# Antibody Fv design against a Dreissena polymorpha fibronectin type-III domain-containing protein

Target sequence: MECTLDLGYTVEKCQEGLYFWEKVPGMPMCKSIIVTGLKTGVKFKFRVMAENIYGIGEPLETDFPVLVKNRFGEIMLFF

Starting Fv, with VH and VL each numbered sequentially: VH: QVQLVQSGAEVKKPGSSVKVSCKASGGSFSTYHIHWVRQAPGQGLEWIGRIFPLYDITNYNQKFKGRATITADKSTSTAYMELSSLRSEDTAVYYCARPSPKSIDILAYWGQGTLVTVSS VL: QIQLTQSPSSLSASVGDRVTITCSASSSIYFIYWYQQKPGKAPKAWIYYTRKLESGVPSRFSGSGSGTDYTLTISSLQPEDFATYYCQQVHGEDITFGGGTKVEIK

Here is the predicted structure of the unmutated complex.
């Protein structure tokens, strides 16, 4: 029973002004993730999709681009 | 309410250029893409290109590269699309459109359209 | 560039009918987007991310599909639903539209 899990969530990022969605490494099992490797001072939109054995669910997209303030290029997303 | 108001209809001769304007109101201008889409009479929709005014980033449908130029004036909240070397098959209604915050991939707000007629 | 093929190009139906419109992509895509257009009007955004209805879209509309095959379904056609429906996709930096499906009164 413990060995059978849903696949988790796929998170994608899109830099403000660009039209290119790029997968964020990792697949969180909970409704939060720390996104790393971002450029500080840059804004990103994010979208989150649940994934299971039948495929990818419909995304939830952030309403506004989020500014990366953290000097380590990190953002905590809750969804 | 976001509104996009376009310039009036134009009649042009083959070989000339046309420049259509799209004035935005009721929301932020510079932080949303403005797209241009055309529709020839009785035909479907055709994407021309887009601009992100804040950074002046443009993308074009390859079909229109070299003929289409999309610009924006942030001070007047107005986007422009210029099409050069016009031909009769460029006769169409030209729309500007922009996405809602919910998805950058769907065009939620549309201008009223600008009929451009190219004839000798 | 991904091609979208809509089927049928037109159909005739009666009020109350169940209507299904298909949109096939030349290669796999993640999501499809739908627009409704009435004669003389600009298109209206209708369905985004394959299944999400835009604000004000009646619940009789639904979207489905994955990979290359997508559908828009109207469970019980109403008089205001007679229009042309377009699918759209985004791949990389390119946007393409399907050729449209005209839904007409029988």

All structures, and the effect of every replacement, were inferred from computational predictions rather than measured.

## Trial 1

The predicted effect of VH F52->R + VL R51->K on binding was strongly negative. In the starting design, VL R51 in CDR-L2 formed a salt bridge with target E58, while VH F52 in CDR-H2 had no stable contact. Lysine kept the charge, but the variant could not be placed reliably, leaving the cause unclear. The starting design remained the current lead.

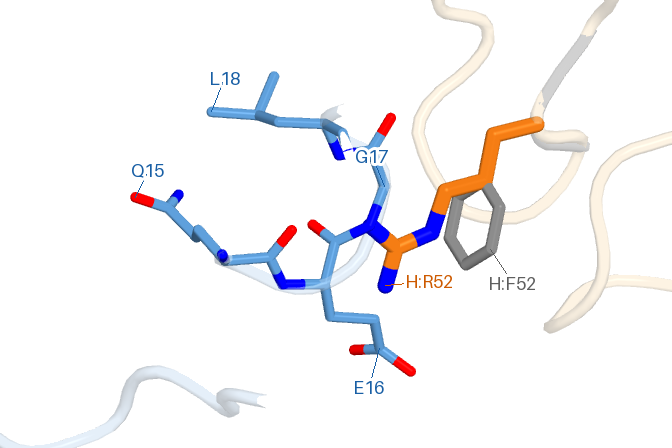
VH F52->R overlaid on the earlier pose, with the old side chain gray, the new one orange and target Q15, E16, G17 and L18 blue. Each close-up shows one of several predicted models, with close polar atoms joined by dashes; the discussion ignores those that don't recur across predictions.

## Trial 2

For VH H33->V + VH P101->N + VL R51->H, the computed verdict was highly detrimental. VH H33 in CDR-H1 had grazed target Y19, and VH P101 in CDR-H3 had no regular partner. Histidine, shorter than arginine and mostly neutral, may have served VL 51 poorly, but the pose was too uncertain to tell. The variant was dropped.

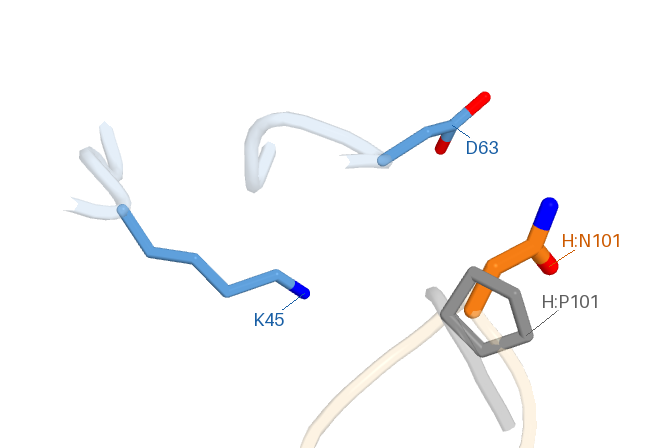
VH P101->N overlaid on the earlier pose, with target K45 and D63.

## Trial 3

VH P101->L + VL Y49->W + VL R51->H was a predicted loss for binding. VL Y49 in CDR-L2 had hydrogen-bonded to target R47 and E61 and rested against P59. Tryptophan is bulkier and lacks the hydroxyl, although no dependable pose showed which replacement mattered. The current lead stood.

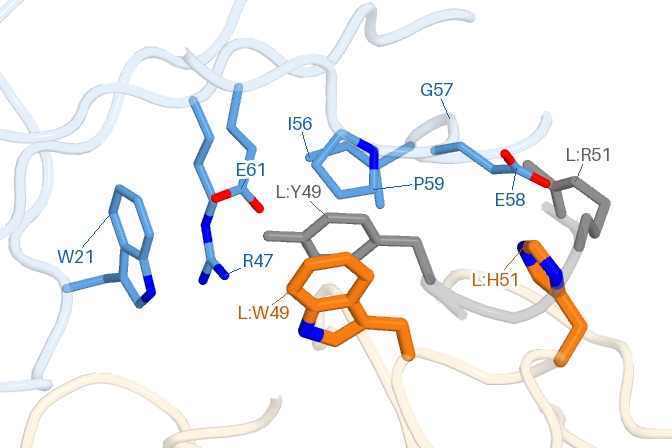
VL Y49->W + VL R51->H, with target R47, E58, P59 and E61.

## Trial 4

The modelled effect of VL Y49->F + VL G92->S was negative, and neither was kept. VL G92 in CDR-L3 had made no lasting contact. Phenylalanine preserved the ring at VL 49 but removed its hydrogen-bonding group, a plausible cost that the uncertain pose could not confirm.

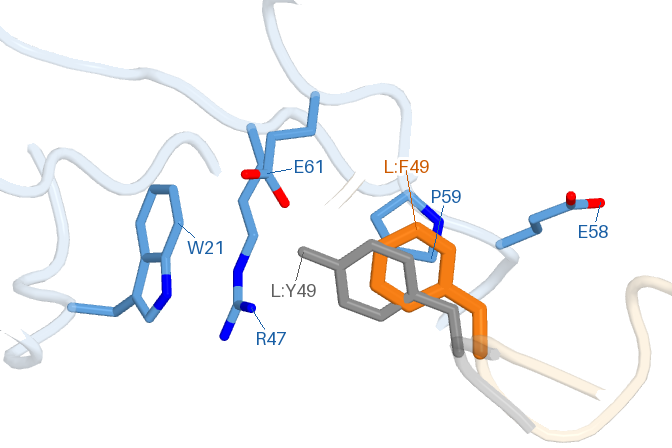
VL Y49->F, with target R47, P59 and E61.

## Trial 5

VH P101->G + VL K52->R + VL E93->D was judged detrimental in the prediction and discarded. Of the original residues, only VL K52 in CDR-L2 had even brushed the target, at E58. Glycine may have loosened CDR-H3, but the variant had no clear placement and the contacts did not explain the result.

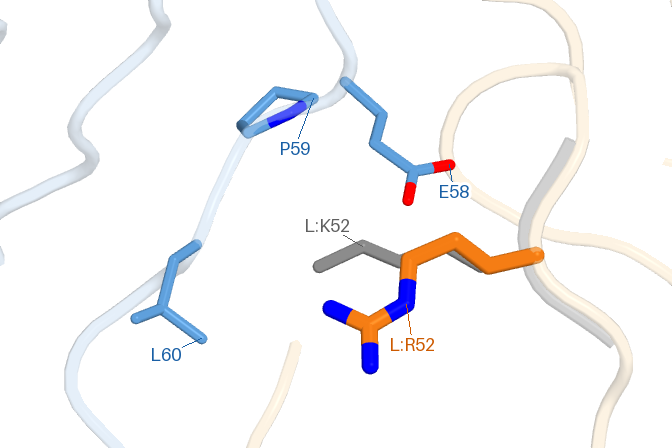
VL K52->R overlaid on the earlier pose, with target E58, P59 and L60.

## Trial 6

VH K102->V + VH D105->S + VL Y49->F was a large predicted loss for binding. In CDR-H3, VH K102 had skimmed target E61, and VH D105 had formed a salt bridge with target R47. No reliable pose emerged, but removing both the carboxylate and the VL Y49 hydroxyl probably deprived that arginine of polar partners. The starting design stayed in place.

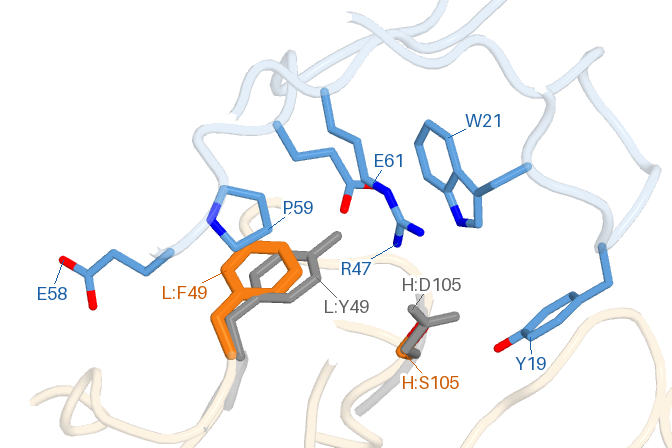
VL Y49->F + VH D105->S overlaid on the earlier pose, with target W21, R47 and E61.

## Trial 7

The predicted effect of VH I104->M + VL K52->Y was positive, making this the current lead. VH I104 in CDR-H3 had lain against target Y19 and W21. The longer, flexible methionine kept those contacts, reached target C14 and made backbone hydrogen bonds to Y19 and E61. VL Y52 packed against target E58 and hydrogen-bonded to its backbone.

Nearby, framework VL Y48 gained a hydrogen bond to target E58, while VL R51 lost its salt bridge and VL Y49 its bond to target R47. Better packing at either replaced position may have outweighed those losses.

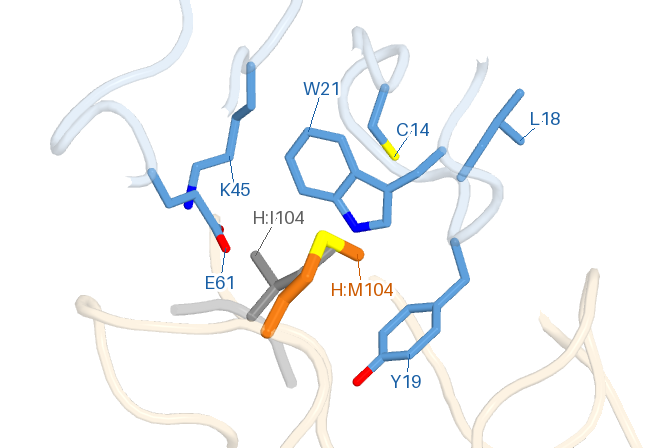
VH I104->M, with target C14, Y19, W21 and E61.

## Trial 8

For VH M104->S + VL F31->Y, the computed verdict was detrimental. Serine kept the backbone bonds and added a hydrogen bond to target E61, but gave up the packing against C14, Y19 and W21. VL F31 in CDR-L1 had leaned on target P59, whereas tyrosine only grazed M49 and P59.

VH I57 gained contact with target L18 and VL Y49 regained its bond to target R47, apparently too little to offset the lost nonpolar contact. The trial 7 design was retained.

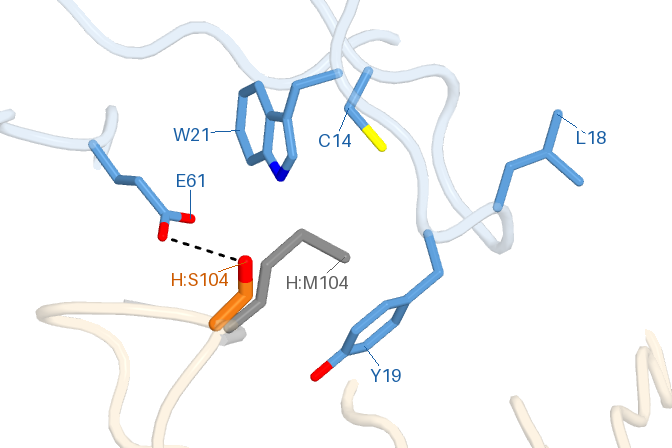
VH M104->S, with target C14, Y19, W21 and E61.

## Trial 9

VL I29->V + VL Y30->R, both in CDR-L1, was a predicted gain for binding and became the current lead. VL Y30 had scarcely reached target E12, whereas arginine formed salt bridges with E12 and E51. VL 29 had no persistent contact before or after, so charge pairing was the likelier explanation, although it was not tested alone.

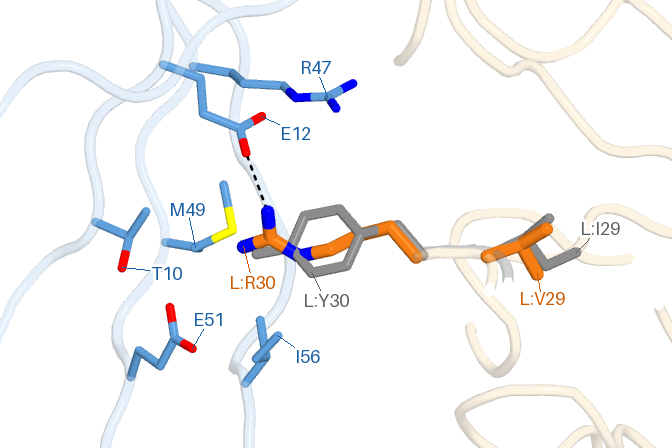
VL I29->V + VL Y30->R, with target E12, M49 and E51.

## Trial 10

The modelled effect of VL Y49->L + VL I95->G was strongly negative. Leucine still met target P59, but offered neither an aromatic ring nor a hydroxyl. Glycine removed a light CDR-L3 contact with target Y19 and may have made that loop more mobile. VL F31 also lost its packing against target P59, suggesting a wider disturbance. The current lead was unchanged.

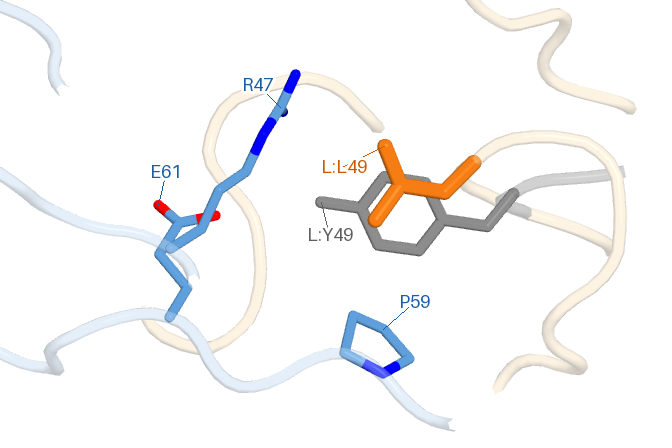
VL Y49->L, with target R47, P59 and E61.

## Trial 11

VH Y32->S + VH D105->E + VH I106->T was judged beneficial in the prediction, and all three entered the current lead. Glutamate preserved the salt bridge to target R47 with a longer side chain. VH 32 in CDR-H1 and VH 106 in CDR-H3 had no consistent contact in either form.

Elsewhere, VL F31 gained packing against target I56, VL I95 settled against target Y19, and VL Y49 recovered its hydrogen bond to target R47. The replacements may together have seated VL better.

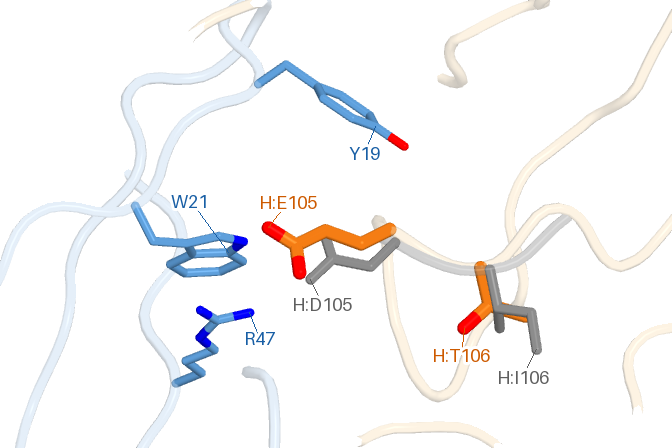
VH D105->E + VH I106->T, with target Y19, W21 and R47.

## Trial 12

VH E105->Y + VL R30->Y was a large computed loss for binding and was set aside. VH E105 had paired with target R47, and VL R30 with target E12. Neutral tyrosine could sustain neither salt bridge, a likely cause, though the variant's placement was unresolved.

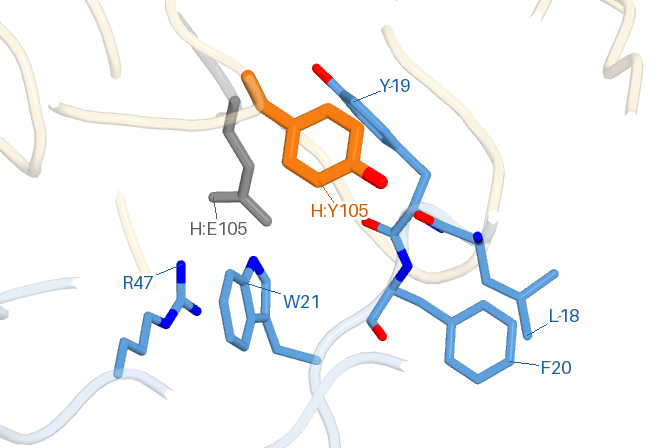
VH E105->Y overlaid on the earlier pose, with target Y19, W21 and R47.

## Trial 13

The predicted effect of VH H33->I + VL F31->S was strongly negative. In the current lead, VH H33 hydrogen-bonded to the backbone of target G17 and lay against Y19, while VL F31 covered target I56 and P59. Isoleucine's side chain cannot make that bond, and serine offers little nonpolar surface. Without a trustworthy pose, either remained a possible cause. Neither was kept.

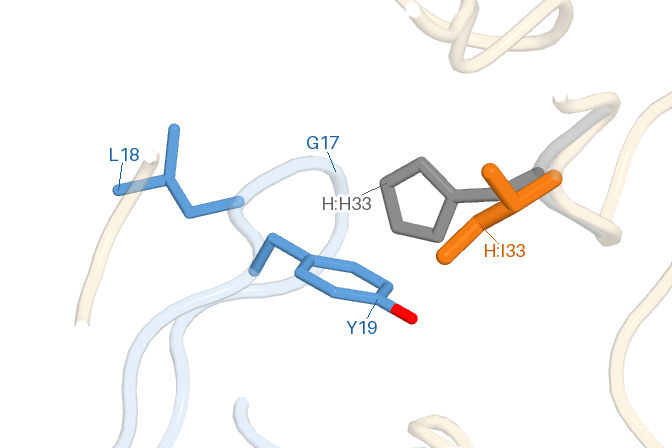
VH H33->I overlaid on the earlier pose, with target G17, L18 and Y19.

## Trial 14

For VH M104->I + VL R30->Y, the computed verdict was detrimental. Both restored starting residues. Isoleucine kept the backbone bonds and the contacts with target Y19 and W21 but missed C14. Tyrosine traded the salt bridge with target E12 for packing against I56. Reduced reach, lost charge or both probably mattered, and the current lead held.

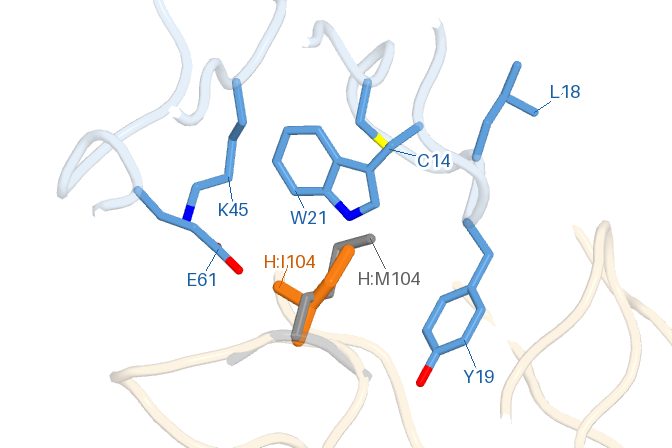
VH M104->I, with target C14, Y19, W21 and E61.

## Trial 15

VH L54->V + VL Y52->E was a large predicted loss for binding and was not adopted. Valine gave up a faint CDR-H2 contact with target E16. Glutamate still touched target E58, but lost the bond to its backbone and brought negative charges together, which was probably unfavorable.

VL Y48 also lost its hydrogen bond to target E58, VL F31 and VL R51 lost their hold on target I56, and VL R30 came near the like-charged target R47.

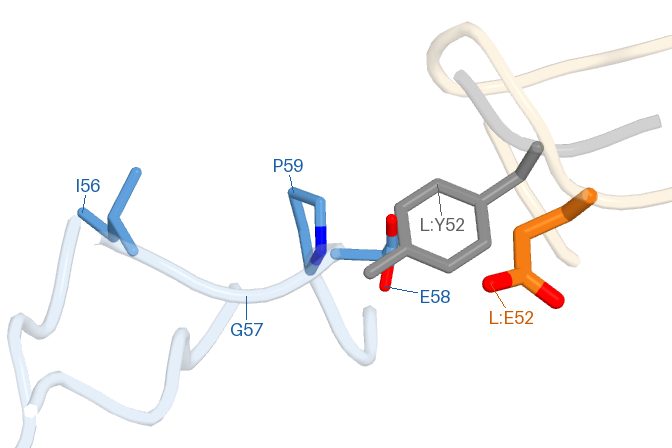
VL Y52->E, with target I56, G57, E58 and P59.

## Trial 16

The modelled effect of VH D56->G + VL R30->Y + VL Y52->K was negative, leaving the current lead in place. VH 56 in CDR-H2 had no stable contact either way, and VL Y30 made none in place of the salt bridge to target E12. Lysine lay against target E58 without a salt bridge or tyrosine's backbone bond.

Hydrogen bonds from VL Y48 to target E58 and from VL R51 to target I56 disappeared. A new one from VH E105 to target W21 apparently did not compensate.

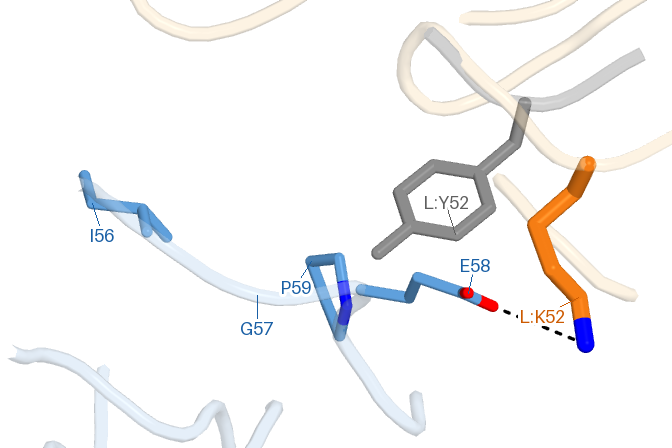
VL Y52->K, with target I56, G57, E58 and P59.

## Best design and what the predictions favored

The trial 11 design was best overall, carrying VH Y32->S + VH I104->M + VH D105->E + VH I106->T + VL I29->V + VL Y30->R + VL K52->Y. Its predicted binding was far better than the start's, with moderate confidence in the interface.

Final sequence: VH: QVQLVQSGAEVKKPGSSVKVSCKASGGSFSTSHIHWVRQAPGQGLEWIGRIFPLYDITNYNQKFKGRATITADKSTSTAYMELSSLRSEDTAVYYCARPSPKSMETLAYWGQGTLVTVSS VL: QIQLTQSPSSLSASVGDRVTITCSASSSVRFIYWYQQKPGKAPKAWIYYTRYLESGVPSRFSGSGSGTDYTLTISSLQPEDFATYYCQQVHGEDITFGGGTKVEIK

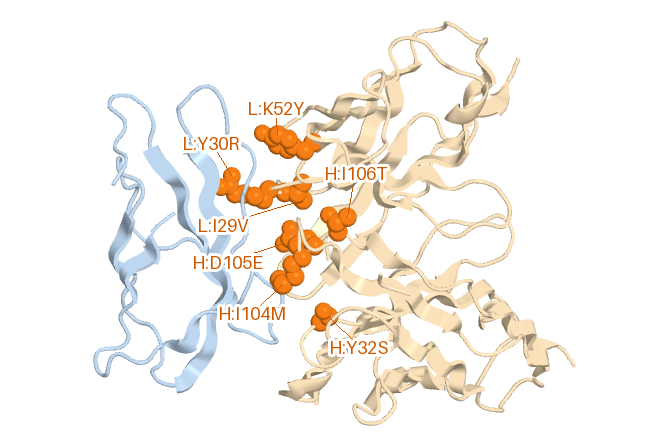
The final complex, with the target pale blue, the binder pale orange and side chains that differ from the start as orange spheres.

The predictions favored a long hydrophobic side chain at VH 104 against target C14, Y19 and W21, an acid at VH 105 facing target R47, and arginine at VL 30 facing target E12. Along target I56 to E61, they favored phenylalanine at VL 31, arginine at VL 51, and tyrosines at VL 49 and VL 52 that combined packing with hydrogen bonds, supported by VL Y48. VH H33, H35 and R50 and VL V90 and I95 surrounded target Y19, while VH F52, Y55 and I57 covered target E16 and G17.

The predictions disfavored variants that removed those charge pairs, put an acid beside target E58, replaced VH H33, VH P101, VL Y49 or VL R51, or shrank VH 104, VL 31 or VL 95. Because replacements always came in combination, each preference for a single position remained an inference.